# Side-chain choices in a minibinder for a bacterial EVE domain protein

The target was a bacterial EVE domain-containing protein. Its site spanned helices, strands and loops, mixing nonpolar side chains with polar and charged ones.

Target sequence: MGVEFHRSLFHDYTCAPSDNALLQERVMAYWLVKCEPHECSFDELRTRPNSTGYWRGVRNYQARNSIRDVMSKGDLAFFYHSNCDEPGIAGIVTIAAAGYPDPSQFDKKDKYYDEKSTEQEPRWYSFDVKWKKKLKTYVNLADLKSNKKLTEMKAVQKGQRLSIQPVTEKEWKEVCKMAEA

The binder had 75 residues, forming two helices and a C-terminal tail.

Starting sequence: MDILEIIMNTFMDIAIILTKILRAIEKRYPDDEEIMKLLKEGFKLVAELFGIVYSLNEEVYKRKKDRGEPVDRDR

A model of the two together, with the target as the first chain:
Amino acid sequence: MGVEFHRSLFHDYTCAPSDNALLQERVMAYWLVKCEPHECSFDELRTRPNSTGYWRGVRNYQARNSIRDVMSKGDLAFFYHSNCDEPGIAGIVTIAAAGYPDPSQFDKKDKYYDEKSTEQEPRWYSFDVKWKKKLKTYVNLADLKSNKKLTEMKAVQKGQRLSIQPVTEKEWKEVCKMAEA
Amino acid sequence: MDILEIIMNTFMDIAIILTKILRAIEKRYPDDEEIMKLLKEGFKLVAELFGIVYSLNEEVYKRKKDRGEPVDRDR
């Protein structure tokens, strides 16, 4: 007599909903967001309240503009581990909130404090990410760089150091395909 | 201001206003299949504009650094 395990109860995967009516109701934008895993790993994010974390410390104007004016609740992002032994994409998060002032800019004790920012005219903006799905296969940076279909992806391009990066739908689908291998 | 920086800022402004217009239309006509197809193409263009902006941002950064000028933060 033995115990049999079935995986049918864990269908929380795929990088884009397939056959889901939600795709017909909202056109998603795709992102890649970088976090150092010793600050917050993808697995640690899941353990936070509501599996949600806020993204603080964006201080480049183009990245700020994308958070403030383009990023929307419901967008999808790759959670990328940066500045570590094996940099790469660990999983997928949803954008749970976007385009709000980054509180760290107002805290004199925060390393991201900005004395020029005011509550009336905040200079910097944040977003929340919610844990959605762990990739079946961790997609490391070396594998991203070797994929000929991803040569224009910002994460593989030399000098693209911003922690918030756009991802095209074509690139998104290709990375998701890599993660299923 | 460097001509590349002007172009970068202009493309970013276009991406922003296009996004706002596309989201407003999406909100008003969420069940219109033909409109949703056009929105998808519009967001594809937004993503391409962002790609160009990010490429220009790196080139502008390099030029300012080479000249010893103040640069934006990487973060």

All structures and effects on binding were computed rather than measured, with each outcome reflecting a model's judgment of the interface. Each mutant was made from the running best, initially the starting design, and compared with it.

## 1. E58Q

With E58Q, computed binding went down sharply. Glu58, on the binder's second helix, had rested against target Gly159 and formed a salt bridge with target Arg161. Glutamine is similar in size but neutral, suggesting that the charge mattered, although the mutant could not be placed reliably on the target.

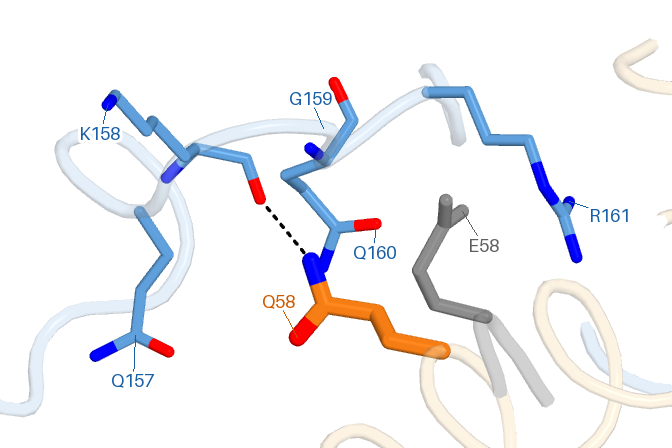
E58Q near target Gly159 and Arg161, with the old side chain gray, the new one orange and target residues blue. Throughout, dashed lines are the polar contacts of just the one model drawn; the text follows the consensus of the predictions, so the two can differ.

## 2. M12L

The M12L mutant scored far below the running best. On the binder's first helix, Met12 had lain against target Gln62, Asn65 and Ser66. Branched leucine may have fitted this surface less well than flexible methionine, but no dependable complex emerged to confirm that.

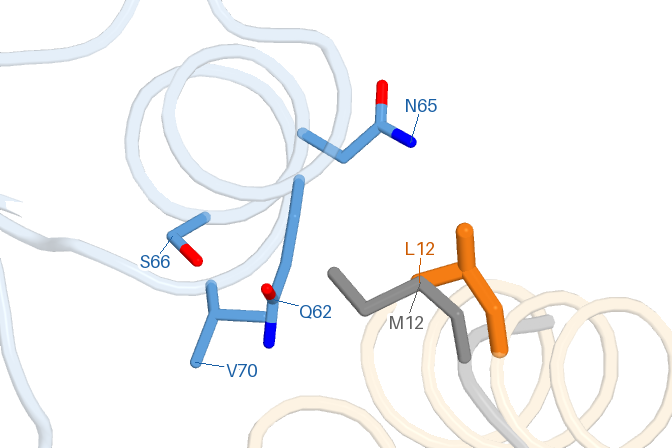
M12L beside target Gln62, Asn65, Ser66 and Val70.

## 3. R23E+E58D

R23E+E58D was much less likely to bind, by the model. Arg23, on the binder's first helix, had paired with target Asp75 and hydrogen-bonded to the backbone of target Val27. Glutamate could repel that aspartate, while the shorter binder Asp58 might struggle to reach target Arg161. The binder's placement was uncertain, and the two effects could not be separated.

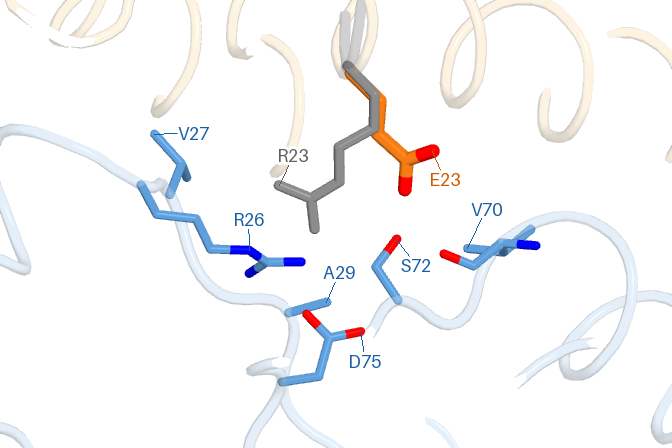
R23E, overlaid on the earlier pose, near target Arg26, Val27 and Asp75.

## 4. R23T

R23T alone sent computed binding far down, leaving no trustworthy bound arrangement. Threonine removed a positive charge near target Arg26, but the long arginine's links to target Asp75 and Val27 probably outweighed that repulsion.

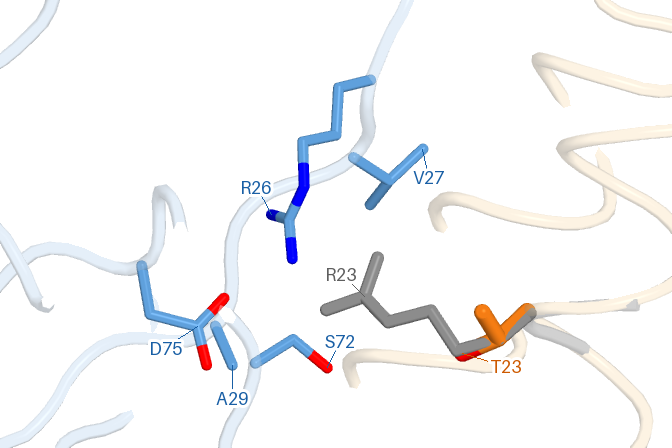
R23T, overlaid on the earlier pose, with target Arg26, Val27, Ser72 and Asp75.

## 5. P30I+F50A

P30I+F50A scored far below the running best and could not be positioned with confidence. Binder Pro30 sat in a loop without lasting target contact, whereas Phe50, on the second helix, had nestled against target Trp31, Ser66, Val70 and Pro166. Alanine plausibly left this largely nonpolar patch uncovered, though losing the loop proline may also have hurt.

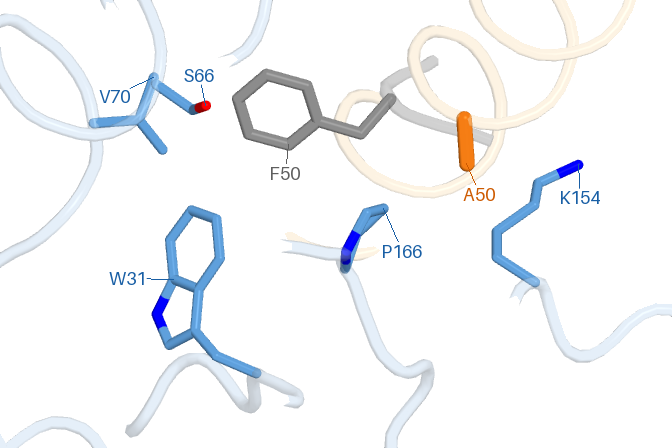
F50A, superimposed on the earlier pose, facing target Trp31, Ser66, Val70 and Pro166.

## 6. R73E

By the model, R73E was less likely to bind. Arg73, in the binder's tail, had leaned on target Arg59 despite their like charges, with its backbone hydrogen-bonded to target Asn60. Glutamate kept both contacts and removed the repulsion, so the contacts did not explain the decline.

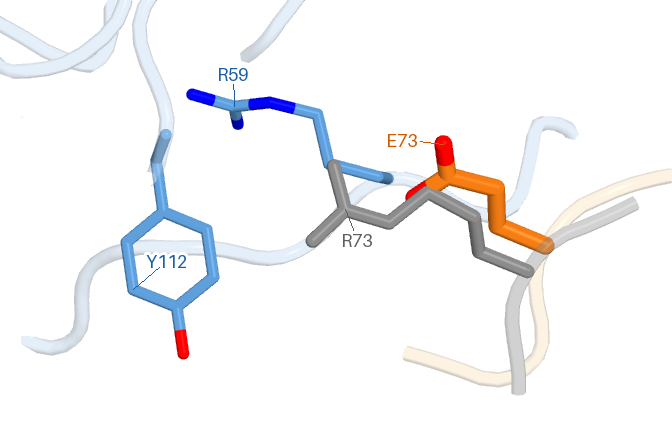
R73E beside target Arg59 and Tyr112.

## 7. S55D

Computed binding went down with S55D. On the binder's second helix, serine's hydrogen bond to target Lys154 became a salt bridge. However, binder Asn9, Thr19 and Lys40 lost contacts with target Gln62, Val70 and Glu169, respectively. The new charge pair may have come at the expense of the wider fit.

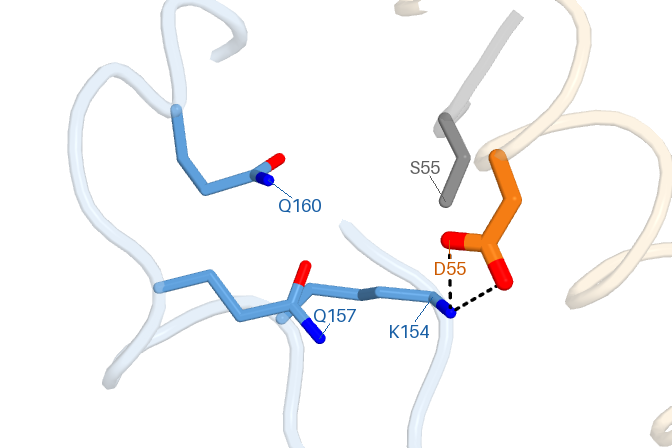
S55D near target Lys154, Gln157 and Gln160.

## 8. M36K+F50R

M36K+F50R scored far below the running best, with no reliable placement. Met36, on the binder's second helix, had touched target Arg26, an unfavorable neighbor for lysine. Binder Arg50 would bring charge into the patch around target Trp31, where shedding water is costly. Either substitution could have been responsible.

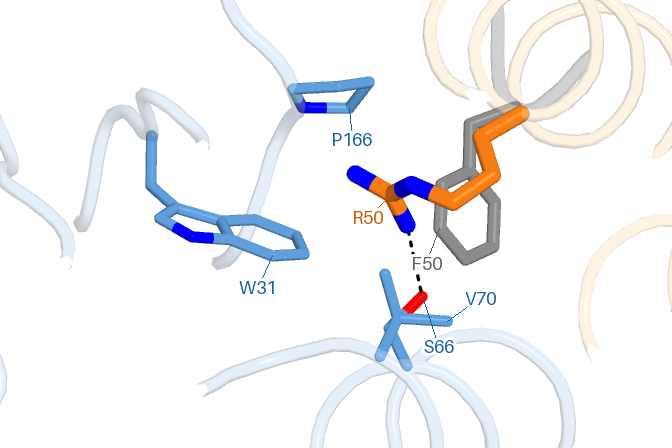
F50R with target Trp31, Ser66, Val70 and Pro166.

## 9. M36R+F50Y+Y54R+N57E

The model rated M36R+F50Y+Y54R+N57E much less likely to bind and gave no convincing complex. Binder Tyr54 had fitted against target Lys154, Leu162, Ile164, Gln165 and Pro166, while binder Asn57 had touched target Gln62. Replacing that tyrosine and adding polarity along the second helix probably disrupted packing, but no single cause was isolated.

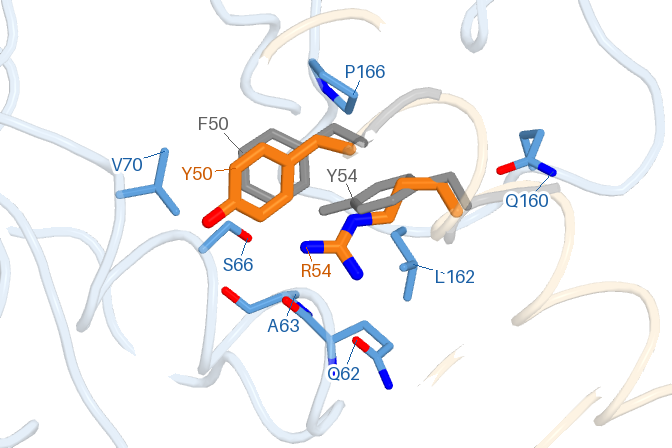
Y54R and F50Y, overlaid on the earlier pose, near target Ser66, Val70, Leu162 and Pro166.

## 10. A47M

With A47M, computed binding went up sharply, and this mutant became the running best. Ala47, on the binder's second helix, had only grazed target Thr168. Methionine reached target Ala29, Trp31 and Pro166, apparently filling nonpolar space that alanine had left empty.

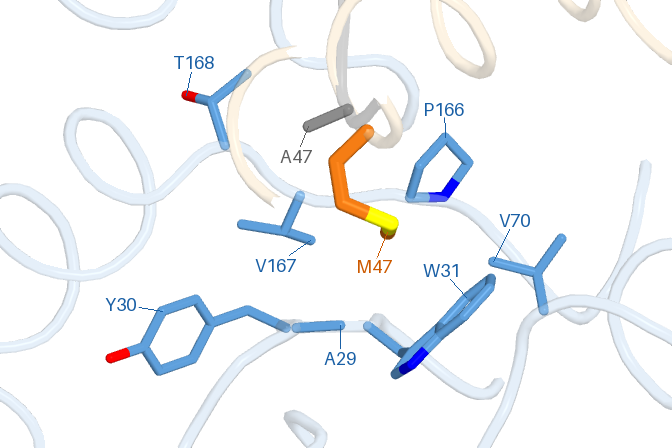
A47M among target Ala29, Trp31, Pro166 and Thr168.

## 11. R23N

R23N scored below the new running best, in which binder Arg23 hydrogen-bonded to target Ser72. Asparagine made no persistent contact, although binder Tyr54 gained packing against target Gln62. Like threonine, asparagine probably lacked the reach and charge suited to this position.

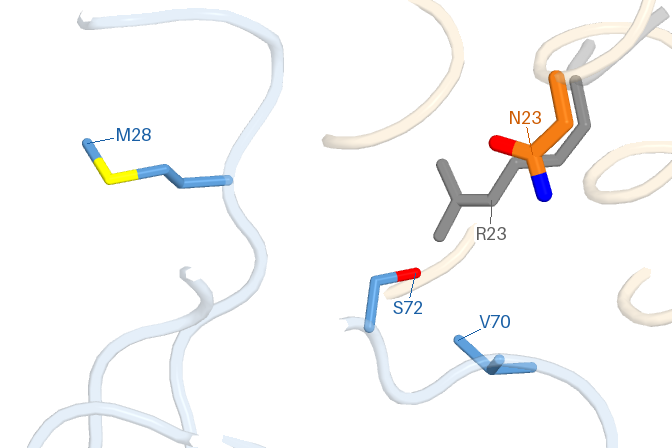
R23N near target Met28, Val70 and Ser72.

## 12. M36R+Y54R+S55E+N57E

Computed binding fell steeply with M36R+Y54R+S55E+N57E. Binder Arg36 contacted target Glu25 instead of Arg26, and binder Glu55 and Glu57 formed salt bridges with target Lys154 and Arg161, respectively. However, binder Arg54 kept only part of tyrosine's packing, Glu55 lay near the like charge of target Glu152, and binder Lys44 and Gly51 lost their bonds to the target. The new salt bridges seemingly could not offset these combined costs.

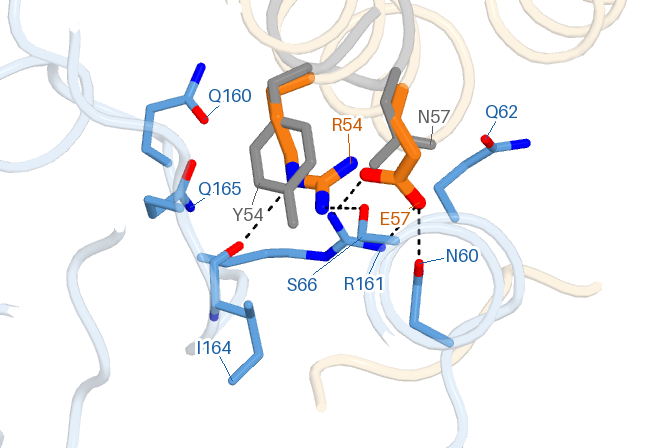
Y54R and N57E with target Asn60, Gln62, Ser66, Arg161 and Ile164.

## 13. R73V

R73V was less likely to bind, by the model. Valine preserved the tail's contacts with target Arg59 and Asn60 and added packing on the latter. Elsewhere, despite some gains, binder Met8 and Val53 left target Gln62, and binder Tyr54 lost its backbone bond to target Gln160. Since glutamate also scored lower here, arginine may have helped in a way its direct contacts did not reveal.

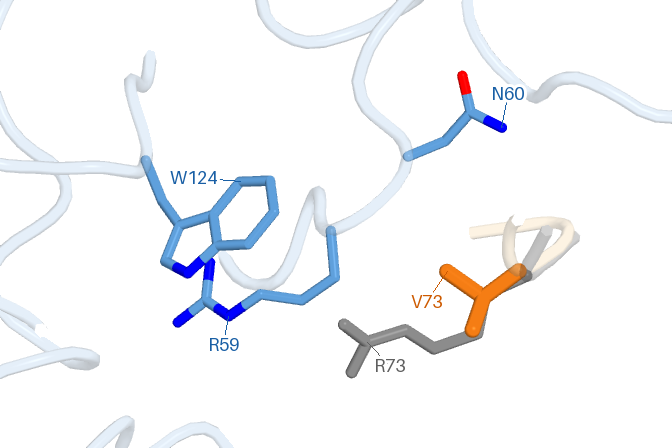
R73V beside target Arg59, Asn60 and Trp124.

## 14. F43M+D66E

F43M+D66E scored above the running best and replaced it. Phe43, on the binder's second helix, had by then no stable target contact, whereas methionine settled against target Val27 and Ala29. Binder Glu26 and Leu39 also gained packing on that valine. Binder position 66 made no lasting contact before or after, so improved nonpolar fit at 43 was the likelier explanation, though neither substitution was tested alone.

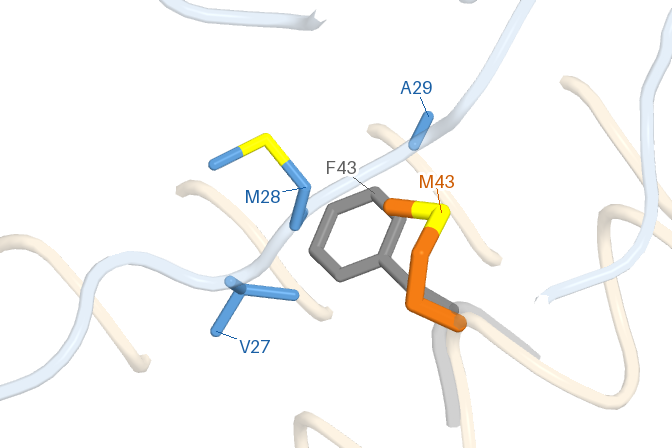
F43M next to target Val27, Met28 and Ala29.

## 15. G51V+N57D

G51V+N57D brought computed binding down. On the binder's second helix, Val51 touched target Pro166 but lacked glycine's backbone bond to target Lys154, while binder Asp57 added a salt bridge to target Arg161. Between them, Tyr54 gained a bond to target Ser66 but lost its bond to target Gln160 and packing on Ile164. The pair may have nudged this tyrosine out of place.

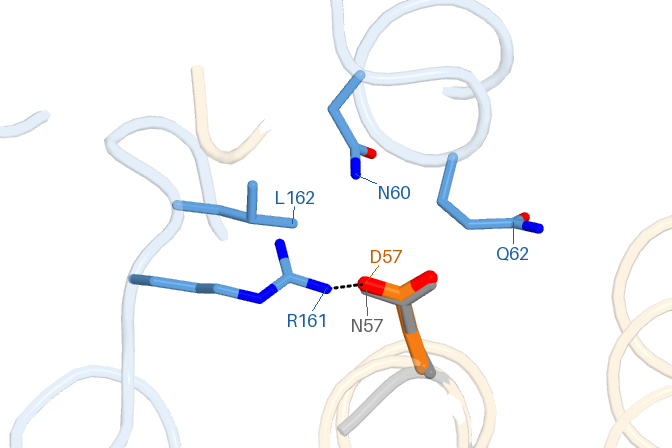
N57D near target Asn60, Gln62, Arg161 and Leu162.

## 16. M8V+I16D+F50L+R75K

M8V+I16D+F50L+R75K was more likely to bind, by the model, and all four substitutions were carried forward. Binder Leu50 retained target Trp31 and Pro166 and exchanged Ser66 for Val70, plausibly a better nonpolar match. In the tail, Lys75 kept hydrogen bonds to target Arg59, Asn60 and Tyr112 but lost the one to Gly57. On the first helix, binder Val8 gave up contact with target Gln62, and binder Asp16 sat against the like charge of target Asp69. The gain belonged to the set, and some members may not have helped.

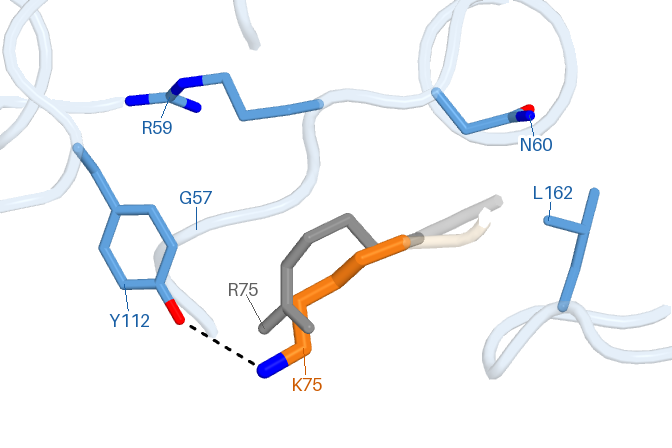
R75K with target Gly57, Arg59, Asn60 and Tyr112.

## 17. D31N

D31N scored about level with the running best and was not kept. In the loop between the binder's helices, aspartate had brushed target Leu22, and asparagine just reached target Gln24. Charge seemed to matter little at this edge.

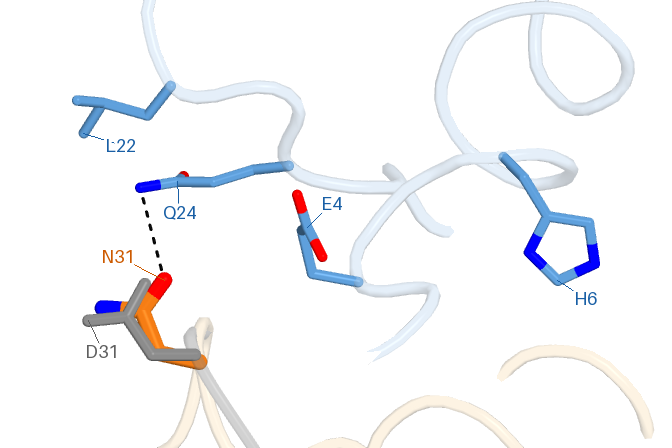
D31N near target Leu22 and Gln24.

## 18. K20R+K40V+M47L+K75N

Computed binding went far down with K20R+K40V+M47L+K75N, and the binder shifted on the target. Binder Leu47 kept target Ala29 but lost Trp31 and Pro166, while binder Asn75 traded target Arg59, Asn60 and Tyr112 for Ser163. Binder Val40 lost packing on target Val27, and binder Arg20 lost a marginal contact with target Asp69. The losses at 47 and 75 looked most costly, but neither was isolated.

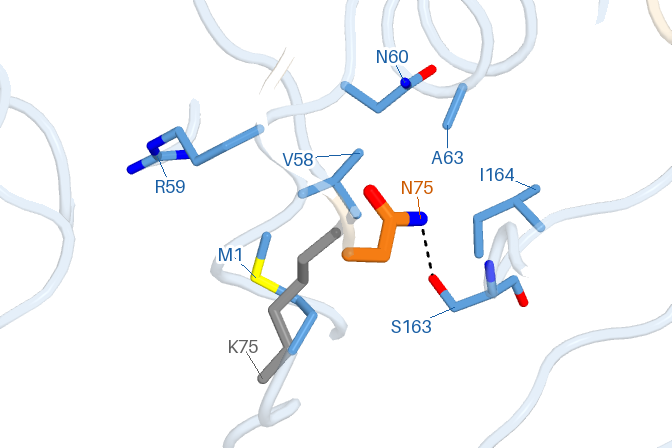
K75N near target Arg59, Asn60 and Ser163.

## The overall best design

Mutant 16 was the overall best and scored far above the start, from which it differed by M8V+I16D+F43M+A47M+F50L+D66E+R75K. Its interface was predicted with confidence.

Final sequence: MDILEIIVNTFMDIADILTKILRAIEKRYPDDEEIMKLLKEGMKLVMELLGIVYSLNEEVYKRKKERGEPVDRDK

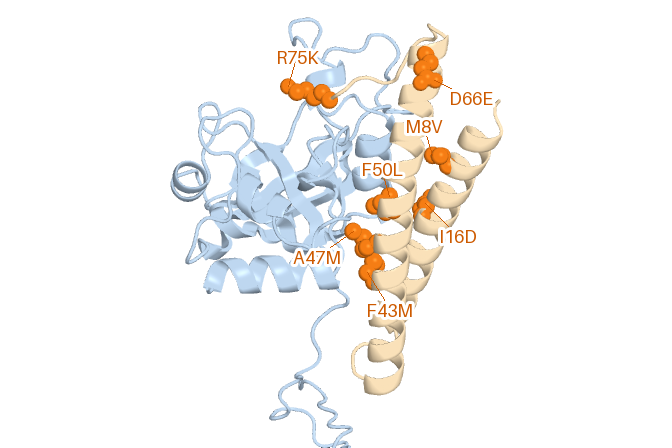
The final complex, with the target pale blue, the binder pale orange and side chains that differ from the start as orange spheres.

## What this target wanted from a binder

The predictions favored nonpolar side chains on the binder's second helix covering target Val27, Ala29, Trp31, Val70 and Pro166. Binder Met47 had the clearest support, while Met43 and Leu50 appeared in favorable combinations. Further along, the model preferred binder Tyr54, which combined ring packing with hydrogen bonds, flanked by Gly51, Ser55 and Asn57.

It also favored flexible methionine at binder position 12, long, positive arginine at 23 and 73, and glutamate at 58, although that residue's salt bridge was absent from the final complex. Lysine or arginine at 75 accompanied backbone pairing between the tail and target Arg59 and Asn60.

The predictions argued against shortening binder Arg23 or neutralizing Glu58. On the evidence of combined substitutions, they also disfavored tiny or polar residues at 50, leucine at 47 and arginine at 54. Mutants with added salt bridges at 55 or 57 lost contacts elsewhere and scored lower, so preserving the overall fit appeared more useful than pairing every nearby charge.